Interviewer: A methionine sits among the prolines of a loop at this site, with two helices nearby. The target is the SRP19 subunit of the signal recognition particle from a Thermoplasmata archaeon, and the binder is a nanobody, numbered sequentially along its chain.

Target: MPDHLYVYPTYLERGASRQDGRRIPATLALENASHEEIEAAARRLGFTATDEPNKQYPRTAFDSAGRVKIQKPPSMPKTRVLRALAEEIRRGRGRSGKP

Starting nanobody: QVQLVETGGGLVQPGGSLKLSCAASGSISNFFFAGWYRQAPGKQRELVATMILEIDTDSEDSVKGRFTISRDNAKNTVYLQMNSLKPEDTAVYYCNAVRRYSPPTEYWGQGTQVTVSS

Designer: All structures here are computed, so every effect on binding is a prediction rather than a measurement.

Interviewer: What does the replacement D58→E do in the nanobody's CDR2?

Designer: It is predicted to be tolerated. Aspartate forms salt bridges with target R80 and R83, while the longer glutamate keeps only the R83 bridge, which apparently suffices. The starting design remains the running best.

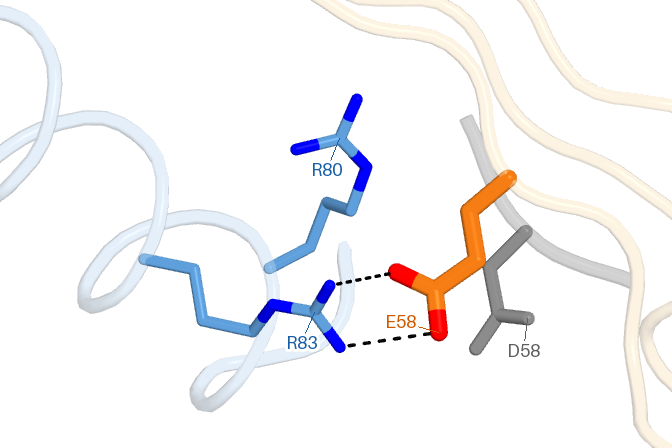
D58→E near target R80 and R83, with the old side chain gray, the new one orange and target residues blue. These views use one predicted model apiece and draw its polar contacts as dashes; the discussion ignores those that don't recur across predictions.

Interviewer: And E106→L, in CDR3?

Designer: Predicted affinity decreases, so glutamate stays. It rests against target P73 and hydrogen-bonds to both the backbone and side chain of S75. Leucine's side chain cannot make those bonds, and the model finds no reliable placement for this variant.

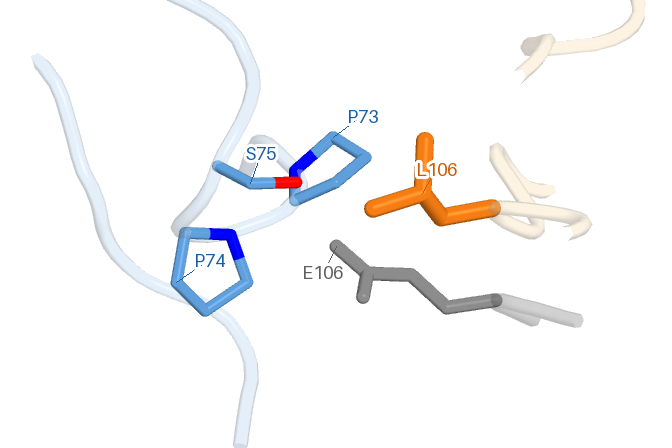
E106→L beside target P73, P74 and S75.

Interviewer: What about F32→W/D56→E, in CDR1 and CDR2?

Designer: The pair scores level with the running best and is not adopted. Tryptophan keeps phenylalanine's contacts with target G46, F47 and M76, adding P73 and a hydrogen bond to the L45 backbone. Position 56 trades its salt bridge from target R83 to R91 but approaches the like-charged E88. Gains and costs may cancel.

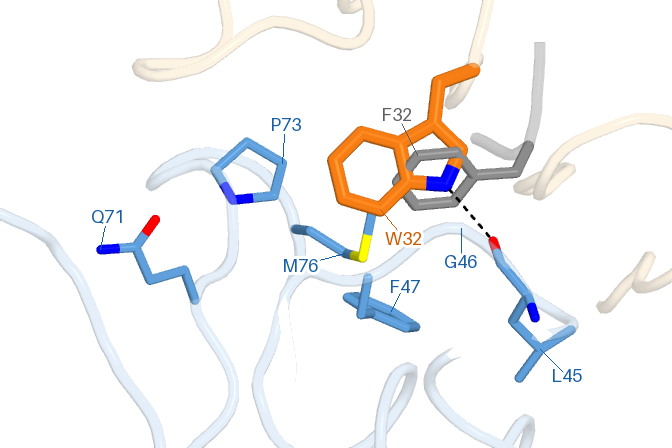
F32→W with target G46, F47, P73 and M76.

Interviewer: How does E54→A/N96→L fare?

Designer: It is predicted to be advantageous and becomes the running best. In CDR2, a glutamate with no stable partner gives way to an alanine that grazes target R44 and L45. In CDR3, leucine gives up asparagine's hydrogen bond to target S75 and only brushes it. These light contacts don't explain the gain, and neither replacement can be credited alone.

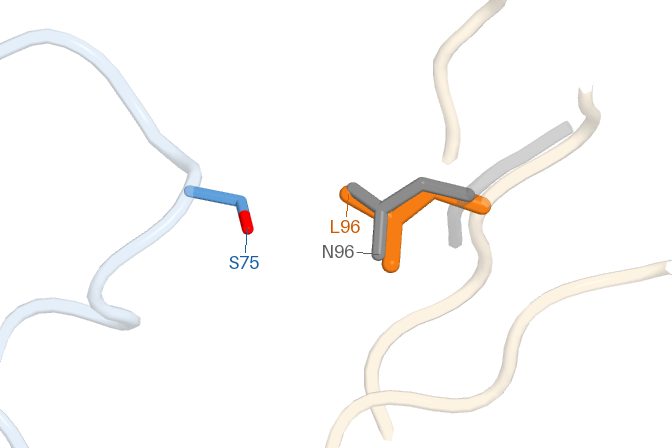
N96→L next to target S75.

Interviewer: Then L96→T/E106→L?

Designer: This design is far less likely to bind, by the model, and is dropped. It has no reliable placement on the target. Losing E106's bonds to target S75 probably contributes, as before, while threonine's share is unknown.

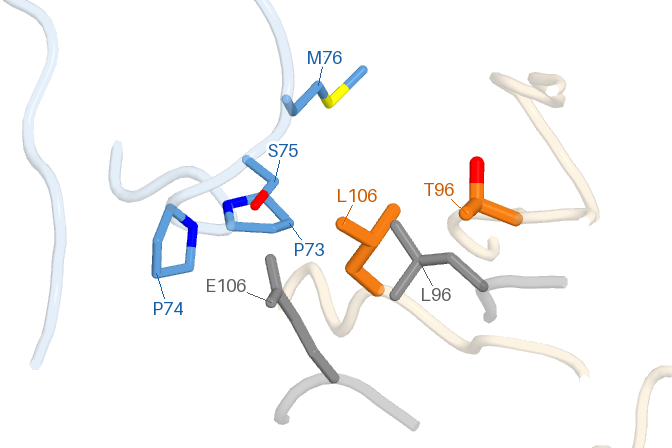
L96→T/E106→L by target P73, P74, S75 and M76.

Interviewer: What happens with I52→A in CDR2?

Designer: It scores below the running best, so isoleucine stays. I52 lies against target L45 and M76, whereas alanine holds no lasting contact, and the nanobody shifts. A methyl group seems too small for this hydrophobic space.

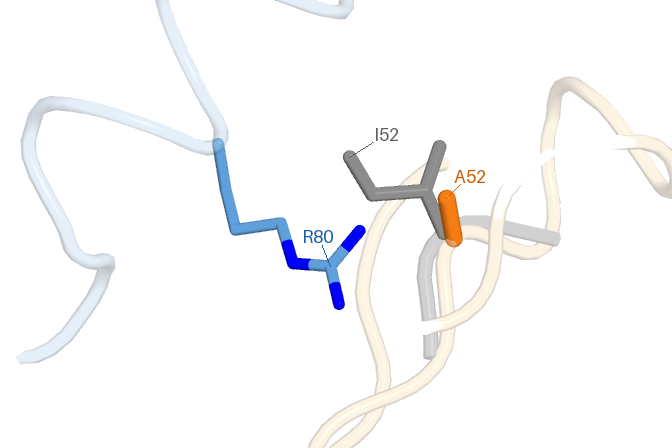
I52→A near target R80, with the old binder laid onto the new pose.

Interviewer: And F32→L/P104→G?

Designer: Predicted affinity increases, and both carry forward. Leucine covers target G46, F47 and P73, as phenylalanine does. Glycine in CDR3 gives up proline's packing on target Q71 and P73 and just skims M1 and P2. Meanwhile, binder Y101 gains hydrogen bonds to the target backbone at R43 and G46. A more flexible loop might allow that, though the two replacements aren't separated.

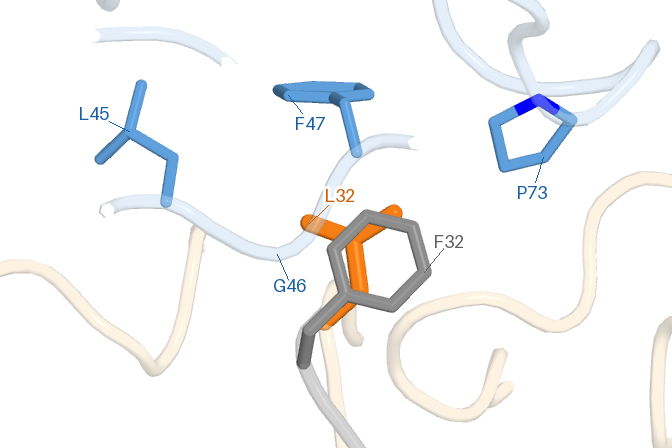
F32→L against target L45, G46, F47 and P73.

Interviewer: What does F33→L/G104→P do?

Designer: The pair is predicted to be damaging and is set aside. In CDR1, leucine loses phenylalanine's contact with target M76. Proline packs against target P2 and P73, but binder Y101 loses its hold on R43 and F47. Either replacement could be responsible.

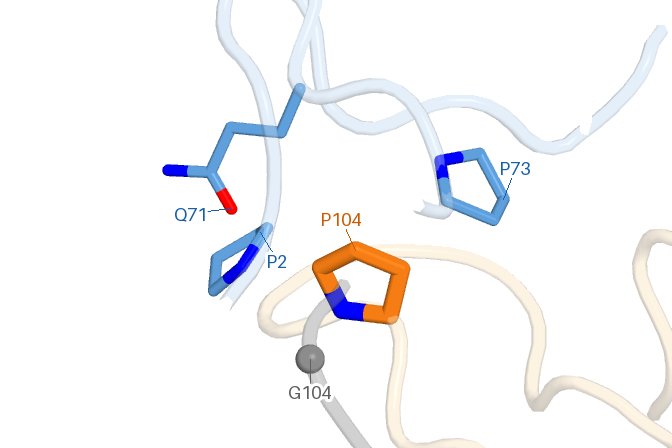
G104→P near target P2, Q71 and P73, with the old binder laid onto the new pose.

Interviewer: How about R100→G/G104→K, both in CDR3?

Designer: Predicted affinity decreases, leaving the running best unchanged. Position 100 exchanges packing on target G46 for a backbone hydrogen bond to T48, and lysine forms a salt bridge with target D3. However, binder Y101 loses its bonds to R43 and G46, which may outweigh the new ones.

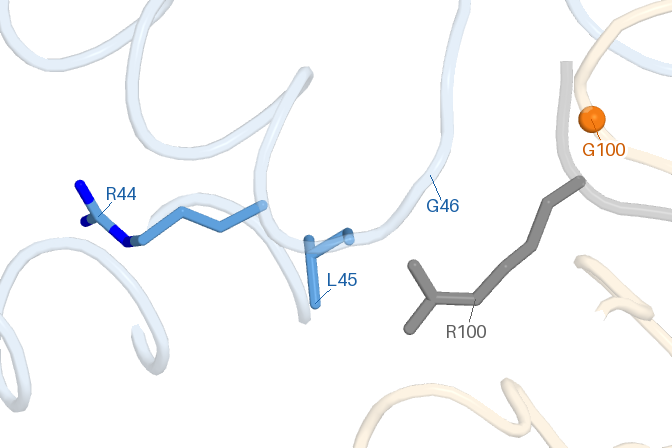
R100→G beside target R44, L45 and G46.

Interviewer: And D56→G/G104→P?

Designer: It is predicted to be tolerated, but isn't kept. D56 has no persistent partner in this background, while glycine's backbone bonds to target R80. Proline lies along target P2, Q71, K72 and P73. Since proline can be accommodated here, F33→L looks the likelier cause of the earlier decline, unless G56 is compensating.

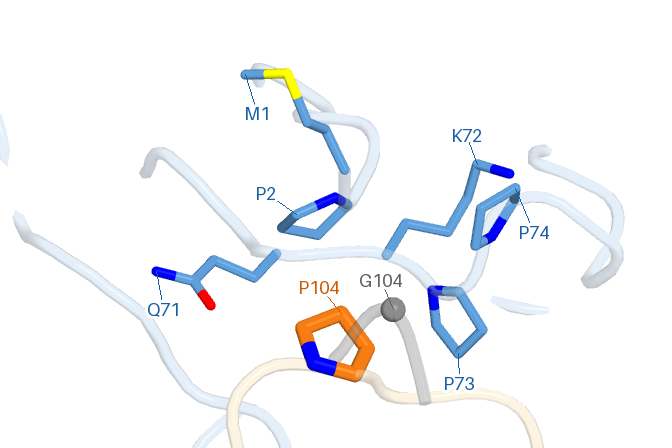
G104→P with target P2, Q71, K72 and P73.

Interviewer: What comes of L32→I?

Designer: The design is less likely to bind, by the model, so leucine stays. Isoleucine keeps target G46 and F47 but touches L45 instead of P73. Branching closer to the backbone may keep it from spanning the same patch.

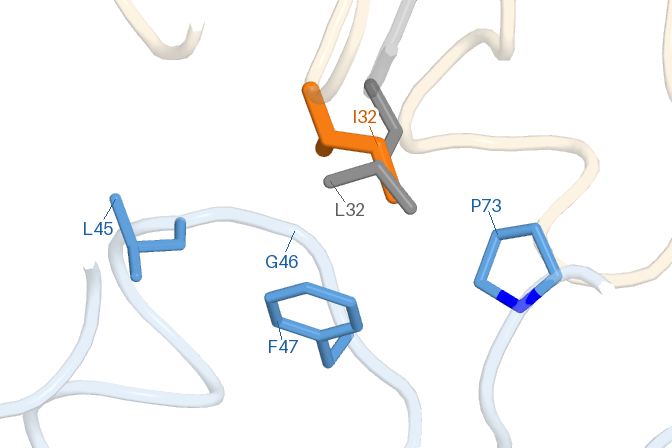
L32→I among target L45, G46, F47 and P73.

Interviewer: What about I52→Y/V98→I?

Designer: It scores far below the running best and is discarded. Tyrosine keeps target M76 and trades R80 for A84, while isoleucine in CDR3 adds M76 to valine's P73 contact. Elsewhere, binder L32, A54 and Y101 each lose a contact. Two larger side chains around the target's methionine may crowd the interface.

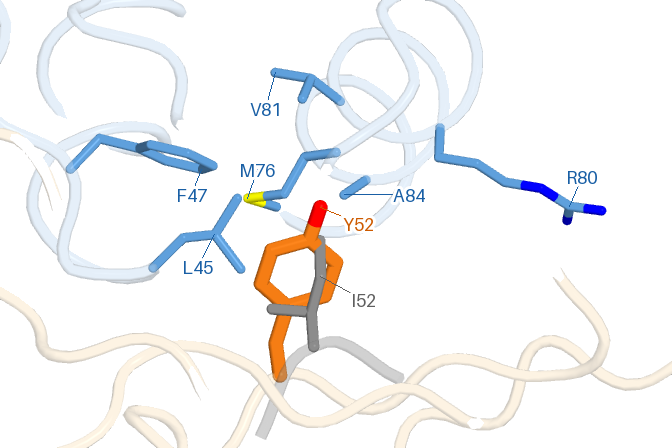
I52→Y near target M76, R80 and A84.

Interviewer: And I55→L in CDR2?

Designer: This replacement is predicted to be advantageous and joins the running best. Isoleucine touches only target A84, whereas leucine also reaches L45, E87 and R91. Its shape seems to fit between the helices, where even charged residues offer hydrocarbon stems to pack against. Binder Y101 also gains a backbone hydrogen bond to target T48.

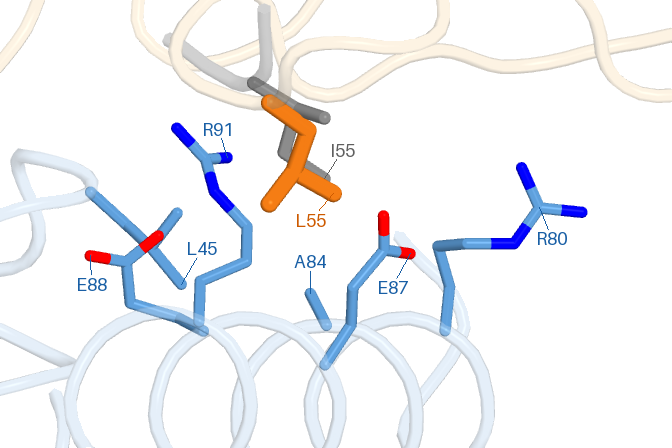
I55→L among target L45, A84, E87 and R91.

Interviewer: How does the round with E106→Y go?

Designer: Predicted affinity decreases sharply, and glutamate is retained. Tyrosine bonds to the target's K72 backbone and lies along K72, P73 and P74, but both bonds to S75 disappear. The nanobody shifts, and its framework Y37 loses its own S75 bond. The ring apparently cannot stand in for the carboxylate.

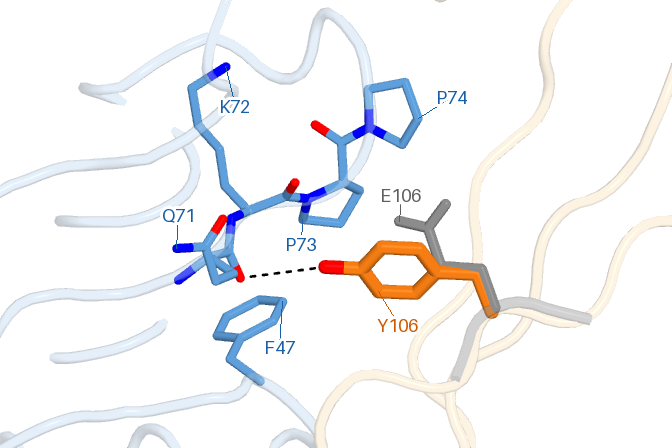
E106→Y by target K72, P73 and P74, with the old binder laid onto the new pose.

Interviewer: Then I52→M/Y101→A?

Designer: The combination is predicted to be damaging and isn't carried forward. Methionine keeps target M76 and picks up F47, but leaves R80 and A84. Alanine loses everything Y101 does with target R43, G46, F47 and T48, and binder R100 loses its bonds to the R44 and L45 backbone. Loosening CDR3 is a plausible cause, though methionine may contribute.

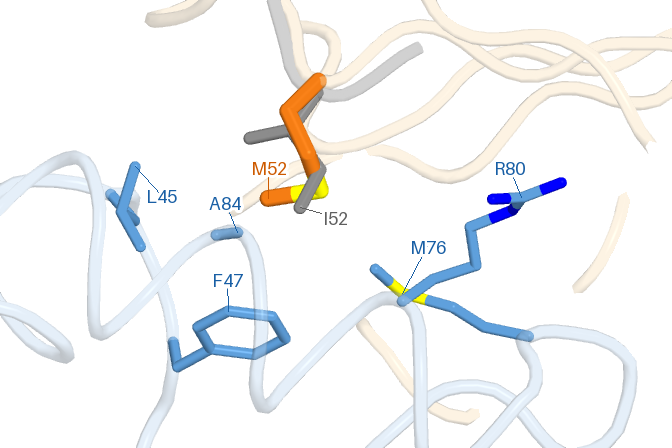
I52→M with target F47, M76, R80 and A84.

Interviewer: What does L32→R do?

Designer: Binding becomes much less likely, by the model, so leucine remains. Arginine hydrogen-bonds to the target's G46 backbone and still touches F47, but loses P73. A charge probably sits poorly on this largely nonpolar patch.

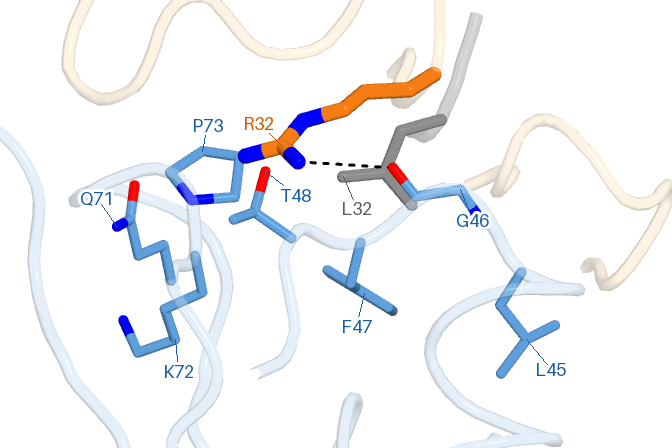
L32→R near target G46, F47 and P73.

Interviewer: And L32→R/Y101→D?

Designer: It scores far below the running best and is also dropped. Arginine now contacts only target G46, and aspartate keeps none of tyrosine's interactions. Because L32→R alone is predicted to be very damaging, aspartate's own cost is unclear.

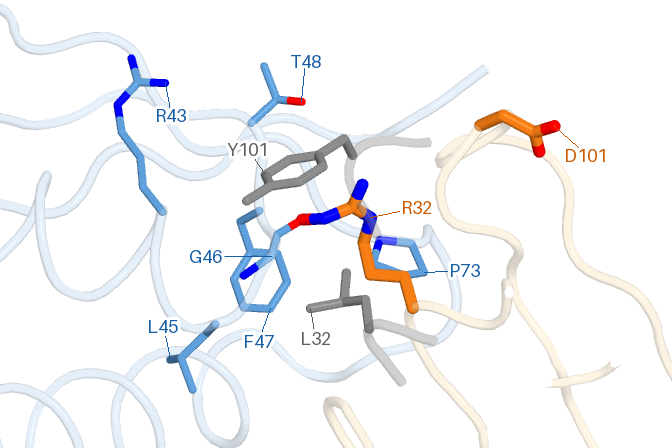
L32→R/Y101→D with target R43, G46, F47 and T48.

Interviewer: Which design is best overall?

Designer: The one carrying F32→L/E54→A/I55→L/N96→L/P104→G. It scores far above the start, with moderate confidence in its predicted interface.

Final nanobody: QVQLVETGGGLVQPGGSLKLSCAASGSISNFLFAGWYRQAPGKQRELVATMILALDTDSEDSVKGRFTISRDNAKNTVYLQMNSLKPEDTAVYYCLAVRRYSPGTEYWGQGTQVTVSS

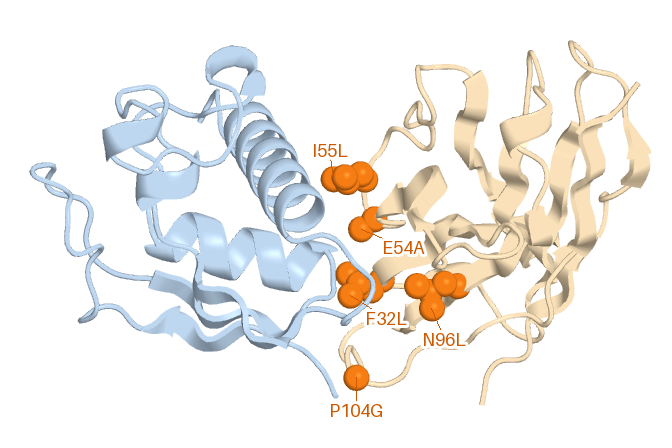
The final complex, with the target pale blue, the binder pale orange and the side chains that differ from the start as orange spheres.

Interviewer: What does this target want from a binder?

Designer: The predictions favor well-fitted hydrophobic side chains: leucine at binder position 32 across target G46, F47 and P73, isoleucine at 52 against M76, and leucine at 55 between the helices. They also favor glutamate at 106, bonding to target S75 alongside binder Y37. Binder F33 on M76, and R100 and Y101 along the target backbone from R43 to T48, look worth keeping, though that evidence comes from paired replacements.

Positions 56 and 58 seem more forgiving. The predictions argue against leucine or tyrosine at 106, isoleucine or arginine at 32, alanine at 52, and enlarging 52 and 98 together.